Client: The target is a TfoX C-terminal domain-containing protein from Candidatus Peregrinibacteria, possibly just one domain of it.

Target sequence: MGQLKTLPNIGKKMEKHLSEIGVSTLNDLKKMGALEAWRRIRAKDPQKDCCICALYALEGAIMGIRWHELPEKVKEALREKANEERTASF

Starting design, an 87-residue minibinder: NNLDNLSPDERFTVLAGRRIEALQGRLYDLIFVFDDSNADKYSEINRDLMRVGDELAKSGLSDADKISILRKIMSLRSQYKAVKAAQ

Co-folded model of the target and the binder:
């Protein structure tokens, strides 16, 4: 059993959001992936306040690095996937 | 991203955008990464954001270019206000 707050980029508010979608360990987060976790967190908040920084933060947590240190190509790929989901949703 | 090849207006626009993005990241970190409730740190972000707005107002950019940057400023300011209102 792991505690998500030991990961980079994950504070109390994000830990709570992750637990609400069934993610309580690093292994849970790795299996779901940053993009799907971000989508599910946003789905619980119709106001869509979960910004793109949250997606970078989740990917960084999986990689074990500060989200500011993500390679730009990784951020670009994440932004592209995030935009496709927004336009494909009705 | 070679700033030397940009016009002065283009350079201002790129640099202002980078400052706004940096402020967005600072706000996110306080809320979601560090669980930081220090009001002075939030006020500092808002003050730095208002400074970008003051520089924009004094710039020689066209109204259209100013409006483009102003939208980014106001979006982040709205996020800041929402955090304050939730306290």
């Amino acid at each position: 059993m792991g505690q998500l707050k030991t990961l980079p980029n994950i504070g109390k508010k994000m830990e709570k959001h992750l637990s609400e979608i069934g993610v309580s360990t690093l292994n849970d987060l790795k299996k779901m992936g940053a993009l799907e976790a971000w989508r599910r967190i946003r789905a619980k908040d119709p106001q869509k306040d979960c910004c793109i920084c949250a997606l970078y933060a989740l990917e960084g947590a999986i990689m074990g690095i500060r989200w500011h240190e993500l390679p730009e190509k990784v951020k670009e790929a994440l932004r592209e996937k995030a935009n496709e989901e927004r336009t494909a949703s009705f | 991203n070679n700033l030397d090849n940009l016009s002065p207006d283009e350079r201002f626009t790129v640099l202002a955008g980078r400052r706004i993005e940096a402020l967005q990241g600072r706000l996110y970190d306080l809320i979601f990464v560090f669980d930081d409730s220090n009001a002075d740190k939030y006020s500092e972000i808002n003050r730095d954001l208002m400074r970008v707005g003051d520089e924009l107002a004094k710039s020689g950019l066209s109204d259209a270019d100013k409006i483009s940057i102003l939208r980014k400023i106001m979006s982040l300011r709205s996020q800041y206000k929402a955090v304050k209102a939730a306290q």

How does the binder sit?

Consultant: It binds through its first helix and the loop after it. Binder Y28 rests on target C53, A54 and A57, while binder D29 forms a salt bridge with target R66 and hydrogen bonds to W67 and H68. Binder I31, F32, V33 and D35 lie along the target's N9 to K13 stretch.

Structures and binding effects alike are computed estimates that experiments would have to confirm. Every edit is in the binder, and each mutant is compared with the parent, the best design so far.

Client: Take Y28L with V33S. Y28 covers target C53, A54 and A57, and V33 touches target N9.

Consultant: Computed binding goes down sharply, and no reliable pose emerges. Leucine may be too small to replace the ring, but the two edits cannot be separated.

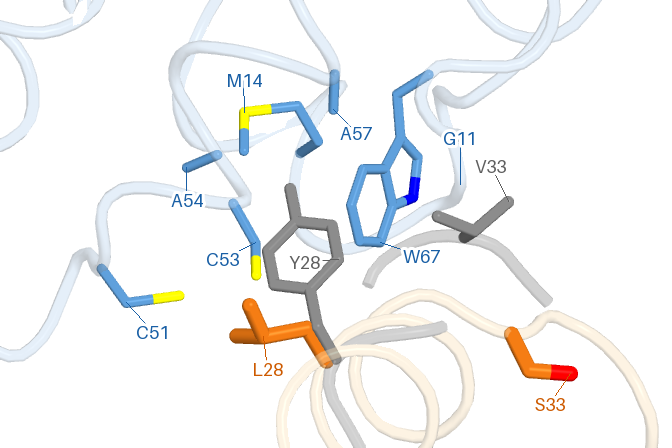
Y28L and V33S laid onto the parent's pose near target C53, A54 and A57, with old side chains gray, new ones orange and target residues blue. In every panel, a dashed line is a polar contact in that particular model; the description keeps to bonds found in a majority of the models.

Client: What about Y28V, I31L and D35E? Besides the Y28 patch, these involve I31 against target K13, and D35, which touches target G11 and K12 and hydrogen bonds to the K12 backbone.

Consultant: Predicted affinity is far lower, with no dependable placement. Two edits are chemically mild, which makes the lost ring a suspect, though an unproven one.

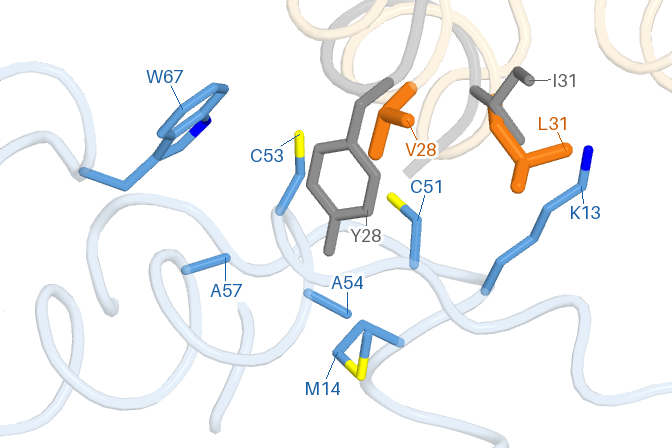
Y28V and I31L laid onto the parent's pose near target K13, C53, A54 and A57.

Client: And G25M with D35W? G25 grazes target C53 and W67, and D35 holds the target's K12 backbone.

Consultant: The pair is predicted to be very damaging, and the binder finds no settled position. Both edits add bulk near the target, so crowding is possible.

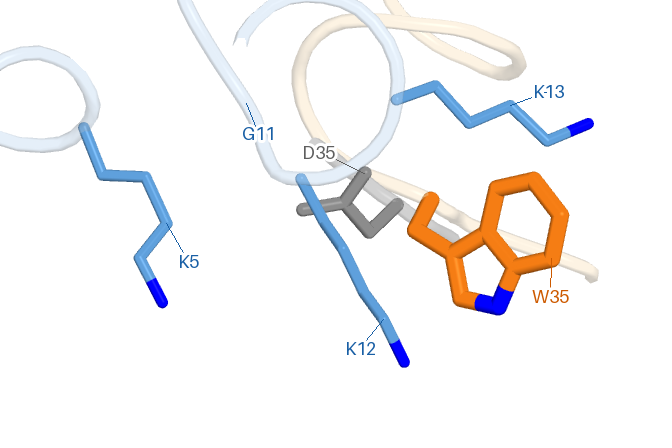
D35W beside target G11, K12 and K13.

Client: Consider F32S, V33G and F34G. F32 lies against target K13 and makes a backbone-to-backbone hydrogen bond with G11. V33 touches target N9, and F34 brushes R66.

Consultant: Computed binding goes down steeply, leaving no trustworthy pose. The edits strip away nonpolar surface, and adjacent glycines probably loosen the helix end.

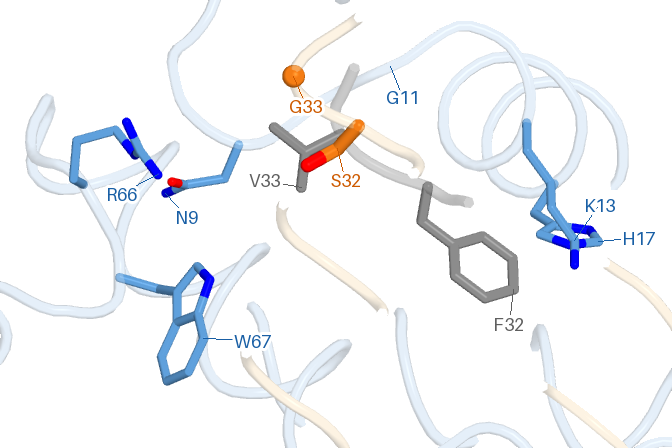
F32S and V33G near target N9, G11 and K13.

Client: How do G25W, I31Y and F32S fare? G25 just reaches target C53 and W67, while I31 and F32 both lean on target K13.

Consultant: Predicted affinity is much lower, and the placement is uncertain. Tryptophan may not fit where glycine sat, or the ring at 32 may be missed.

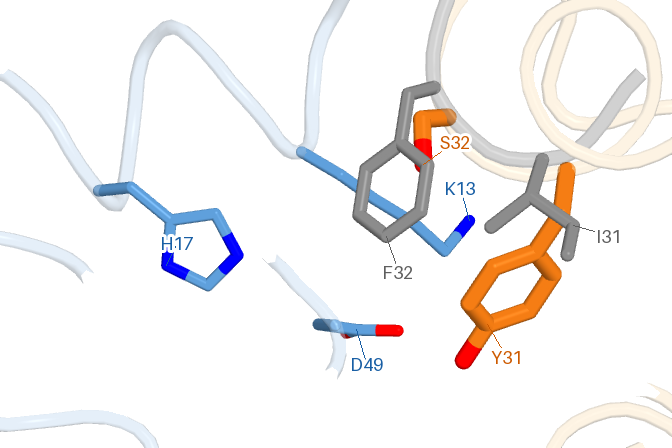
F32S and I31Y near target K13, H17 and D49.

Client: Then F32L, V33Y and D35Y, where the old residues line target N9, G11, K12 and K13?

Consultant: These are predicted to be strongly damaging. With no credible pose, I can only guess that the reshaped helix end fits that stretch poorly.

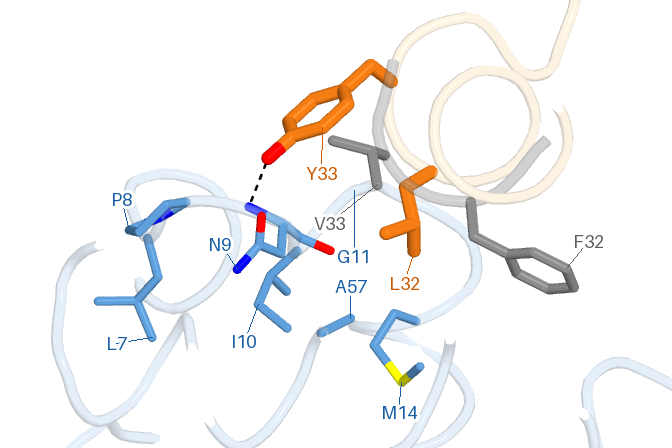
F32L and V33Y near target N9, G11 and M14.

Client: What of P8A with F32Y? P8 has no lasting target contact, and F32 meets target G11 and K13.

Consultant: Computed binding goes up, so this mutant becomes the parent. Y32 keeps the same contacts and A8 makes none, so contacts do not explain the gain. Alanine may suit the helix better, or the added hydroxyl may help.

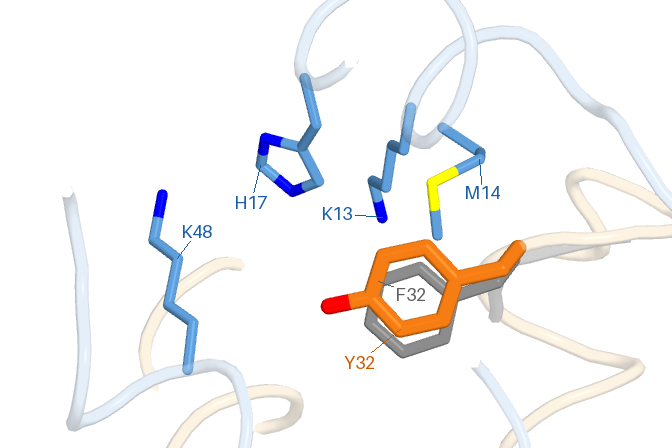
F32Y near target K13, M14 and H17.

Client: Next are D29E, I31V and F34N. D29 engages target R66, W67 and H68, I31 touches K13, and F34 skims R66.

Consultant: Predicted affinity is far lower. E29 keeps the salt bridge and the bond to W67, but now touches H68 without hydrogen bonding. V31 still reaches K13, while N34 is out of contact. Glutamate may be too long here, or losing the phenylalanine may unsettle the binder.

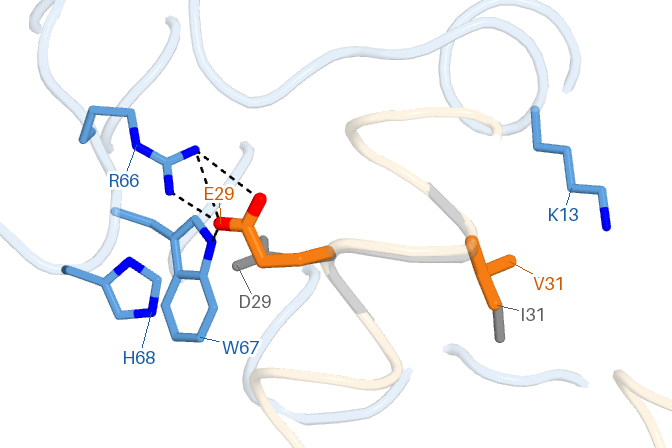
D29E and I31V near target K13, R66, W67 and H68.

Client: How about A22E, N46M and A64S? None of the old residues holds a stable target contact.

Consultant: The set is predicted to be highly advantageous and makes the new parent. The pose shifts. M46, on the second helix, settles against target D49 and C51, and binder E21 now meets target I52 and Y56, hydrogen bonding to the latter. E22 and S64 stay out of contact. Flexible, nonpolar methionine plausibly widens the interface, although its share is not isolated.

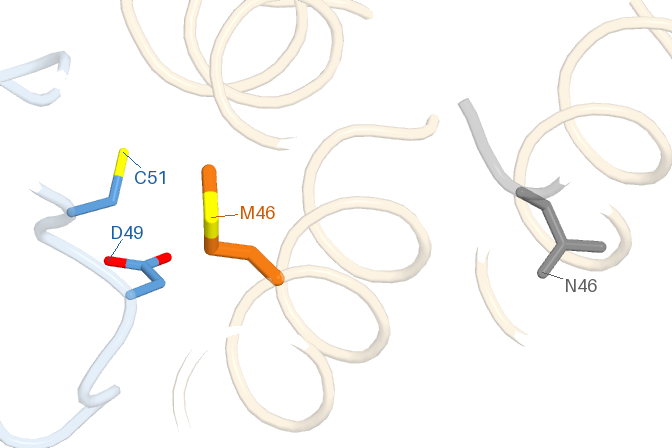
N46M beside target D49 and C51, with the old binder laid onto the new pose.

Client: And Y32E with D35W? In this parent, Y32 keeps its backbone bond to target G11, lies against K13, M14, H17 and D49, and hydrogen bonds to H17 and D49. D35 holds target K12.

Consultant: Computed binding goes down a long way. E32 retains only K13 and adds a bond to the target's M14 backbone, while W35 loses touch. The pose moves, taking binder Y28 off target M14 and C51. Glutamate probably cannot fill the ring's space, and its charge may be unwelcome near D49.

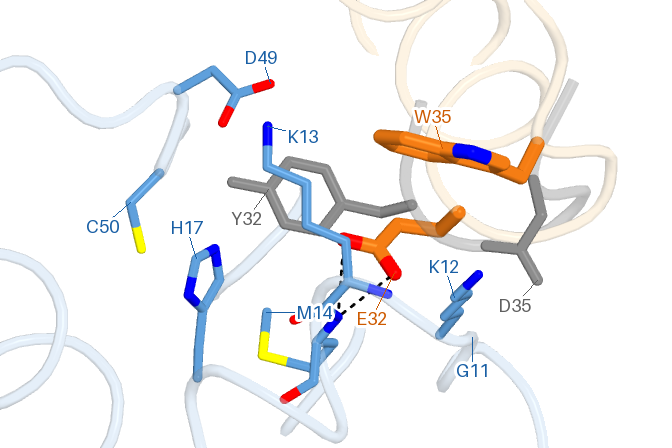
Y32E and D35W near target K12, K13, M14, H17 and D49.

Client: What happens with D29P, I31F and S43G? D29 bonds to target R66, W67 and H68, I31 touches K13, and S43 hydrogen bonds to D49.

Consultant: Predicted affinity is lower. P29 and G43 lose their contacts, and the bonds to the target's G11 and K12 backbone disappear. F31 reaches K13 and D49, and binder R47 gains a salt bridge to D49, apparently without making up the loss. Proline and glycine may also weaken their helices.

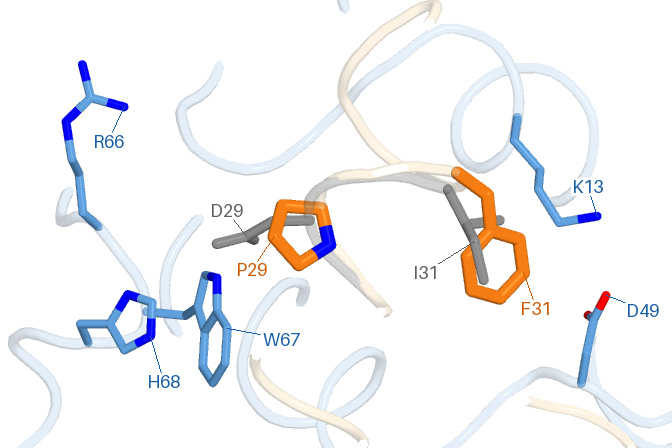
I31F and D29P near target K13, D49, R66, W67 and H68.

Client: Take E21G, Y28E and D29W. E21 contacts target I52 and Y56 and pairs with R79. Y28 now spans target M14, C51, C53, A54, A57 and W67 and bonds to the N9 backbone. D29 meets target R66, W67 and H68.

Consultant: The combination is predicted to be severely damaging, with no convincing pose. Putting a charge into the largely nonpolar site around Y28 is probably costly, but the other edits also remove well-connected side chains.

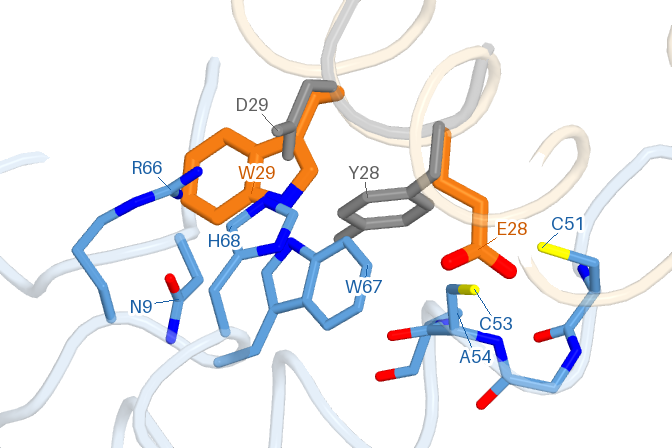
D29W and Y28E laid onto the parent's pose near target C53, A54, R66, W67 and H68.

Client: What about D29R with R47S? D29 has that same polar network, and R47 lies along target Q47 and K48.

Consultant: Computed binding goes down markedly. R29 only grazes W67 and S47 hardly reaches its old partners, though binder M50 picks up K48. A positive charge probably suits the neighborhood of target R66 poorly, and the shorter residue at 47 may add to the loss.

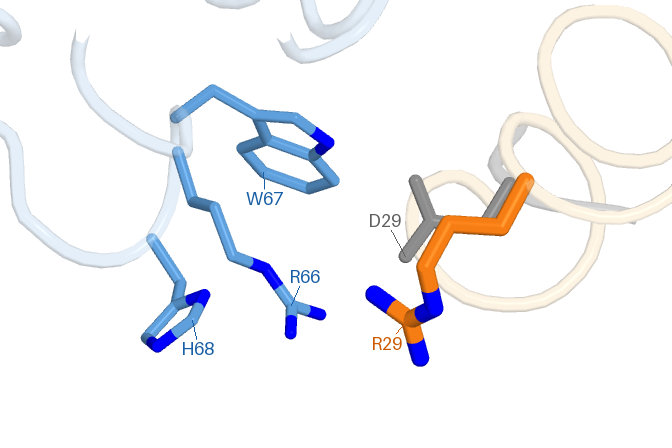
D29R near target R66, W67 and H68.

Client: Then Y32F, M46N and D63E? Y32 hydrogen bonds to target H17 and D49, M46 rests on D49 and C51, and D63 is out of contact.

Consultant: Predicted affinity is much lower. F32 keeps the packing and the G11 backbone bond, but loses the bonds to H17 and D49. N46 trades its packing for a bond to the D49 backbone, binder Y28 leaves target C51, and E63 touches nothing. This suggests that the hydroxyl, the methionine or both matter.

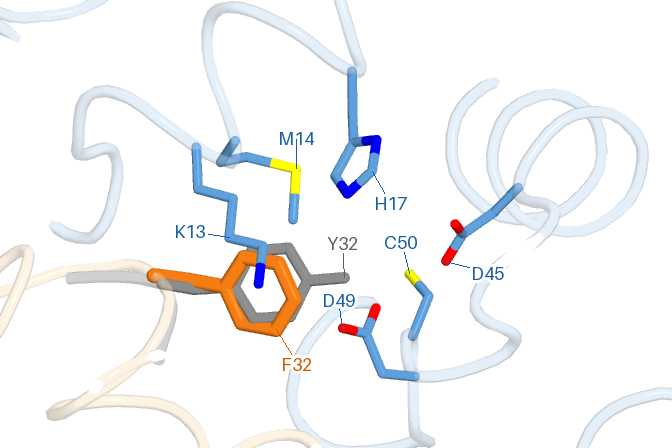
Y32F near target K13, M14, H17 and D49.

Client: And D35N with R47K? D35 bonds to the target's K12 backbone, and R47 touches target Q47 and K48.

Consultant: The pair is predicted to be tolerated, with essentially no change, so the parent stays. N35 lets go of K12, and K47 keeps only Q47. The D35 contact therefore looks dispensable, and its loss alone is unlikely to explain the earlier drops.

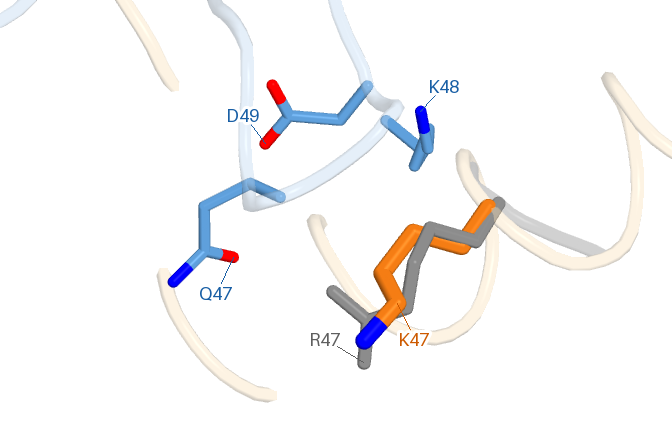
R47K near target Q47, K48 and D49.

Client: How do E21Y, Q24M and V33I do? E21 touches target I52, bonds to Y56 and pairs with R79. Q24 touches target C51, and V33 touches N9.

Consultant: Computed binding goes up, and all three edits carry forward. Y21 lies against target C53 and Y56 and hydrogen bonds to K75. M24 covers both C51 and C53, and I33 stays on N9. Better nonpolar coverage around the cysteines may outweigh the lost salt bridge, but no single edit can take the credit.

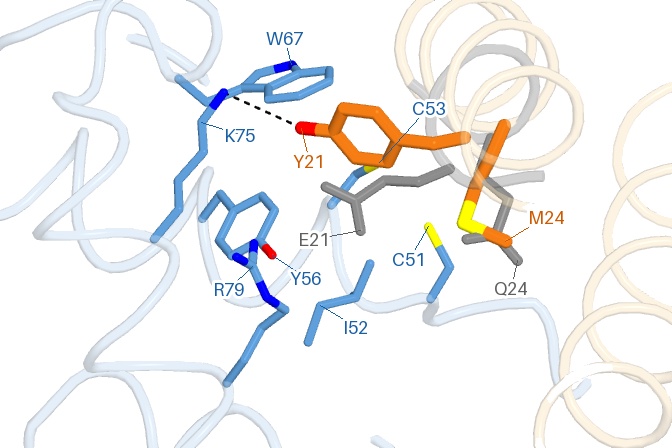
E21Y and Q24M near target C51, C53, Y56, K75 and R79.

Client: What of Y21A, D35M and R47S? Y21 meets target C53, Y56 and K75, D35 holds K12, and R47 touches K48 and bonds to the Q47 backbone.

Consultant: Predicted affinity is far lower, and no pose can be relied on. Since the D35 contact seems expendable, shortening 21 or 47 is the likelier cause, though methionine at 35 could also contribute.

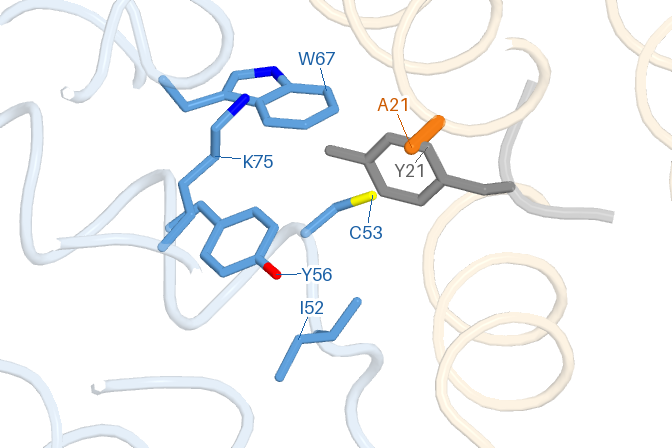
Y21A near target C53, Y56 and K75.

Client: Which design comes out best, and what does this target want?

Consultant: The best carries P8A, E21Y, A22E, Q24M, F32Y, V33I, N46M and A64S. Its modelled interface is confident, and its predicted affinity is far higher than the start's.

Final design: NNLDNLSADERFTVLAGRRIYELMGRLYDLIYIFDDSNADKYSEIMRDLMRVGDELAKSGLSDSDKISILRKIMSLRSQYKAVKAAQ

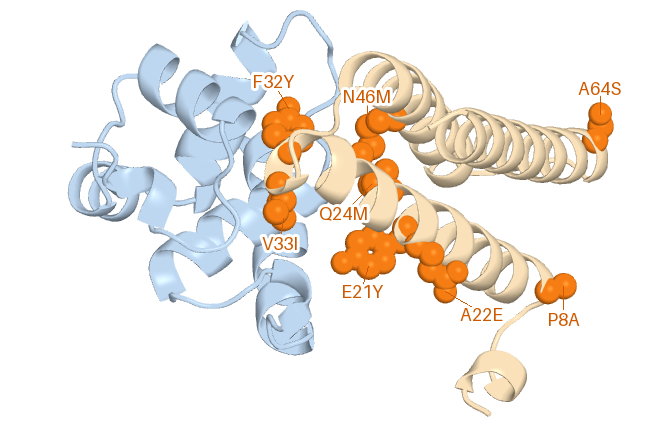
The final complex, with the target pale blue, the binder pale orange and side chains that differ from the start as orange spheres.

Consultant: The predictions favor aromatic and nonpolar coverage of the target surface around C51 and C53, using tyrosines at binder positions 21 and 28 and methionines at 24 and 46. At 32 they favor tyrosine, which combines packing with hydrogen bonds to target H17 and D49. At 29 they favor the short, acidic aspartate, facing target W67 and H68.

Isoleucines at binder 31 and 33 meet target K13 and N9. On the second helix, D40, S43, R47 and M50 extend the interface along target Q47 to C51. Asparagine at 35 with lysine at 47 appears acceptable.

The predictions argue against losing the rings at 21, 28 or 32, replacing D29, adding bulk at 25 or 35, shortening 47 to serine, and putting glycine or proline into the contact helices. Because every mutant combines edits, these are leads rather than rules for single positions.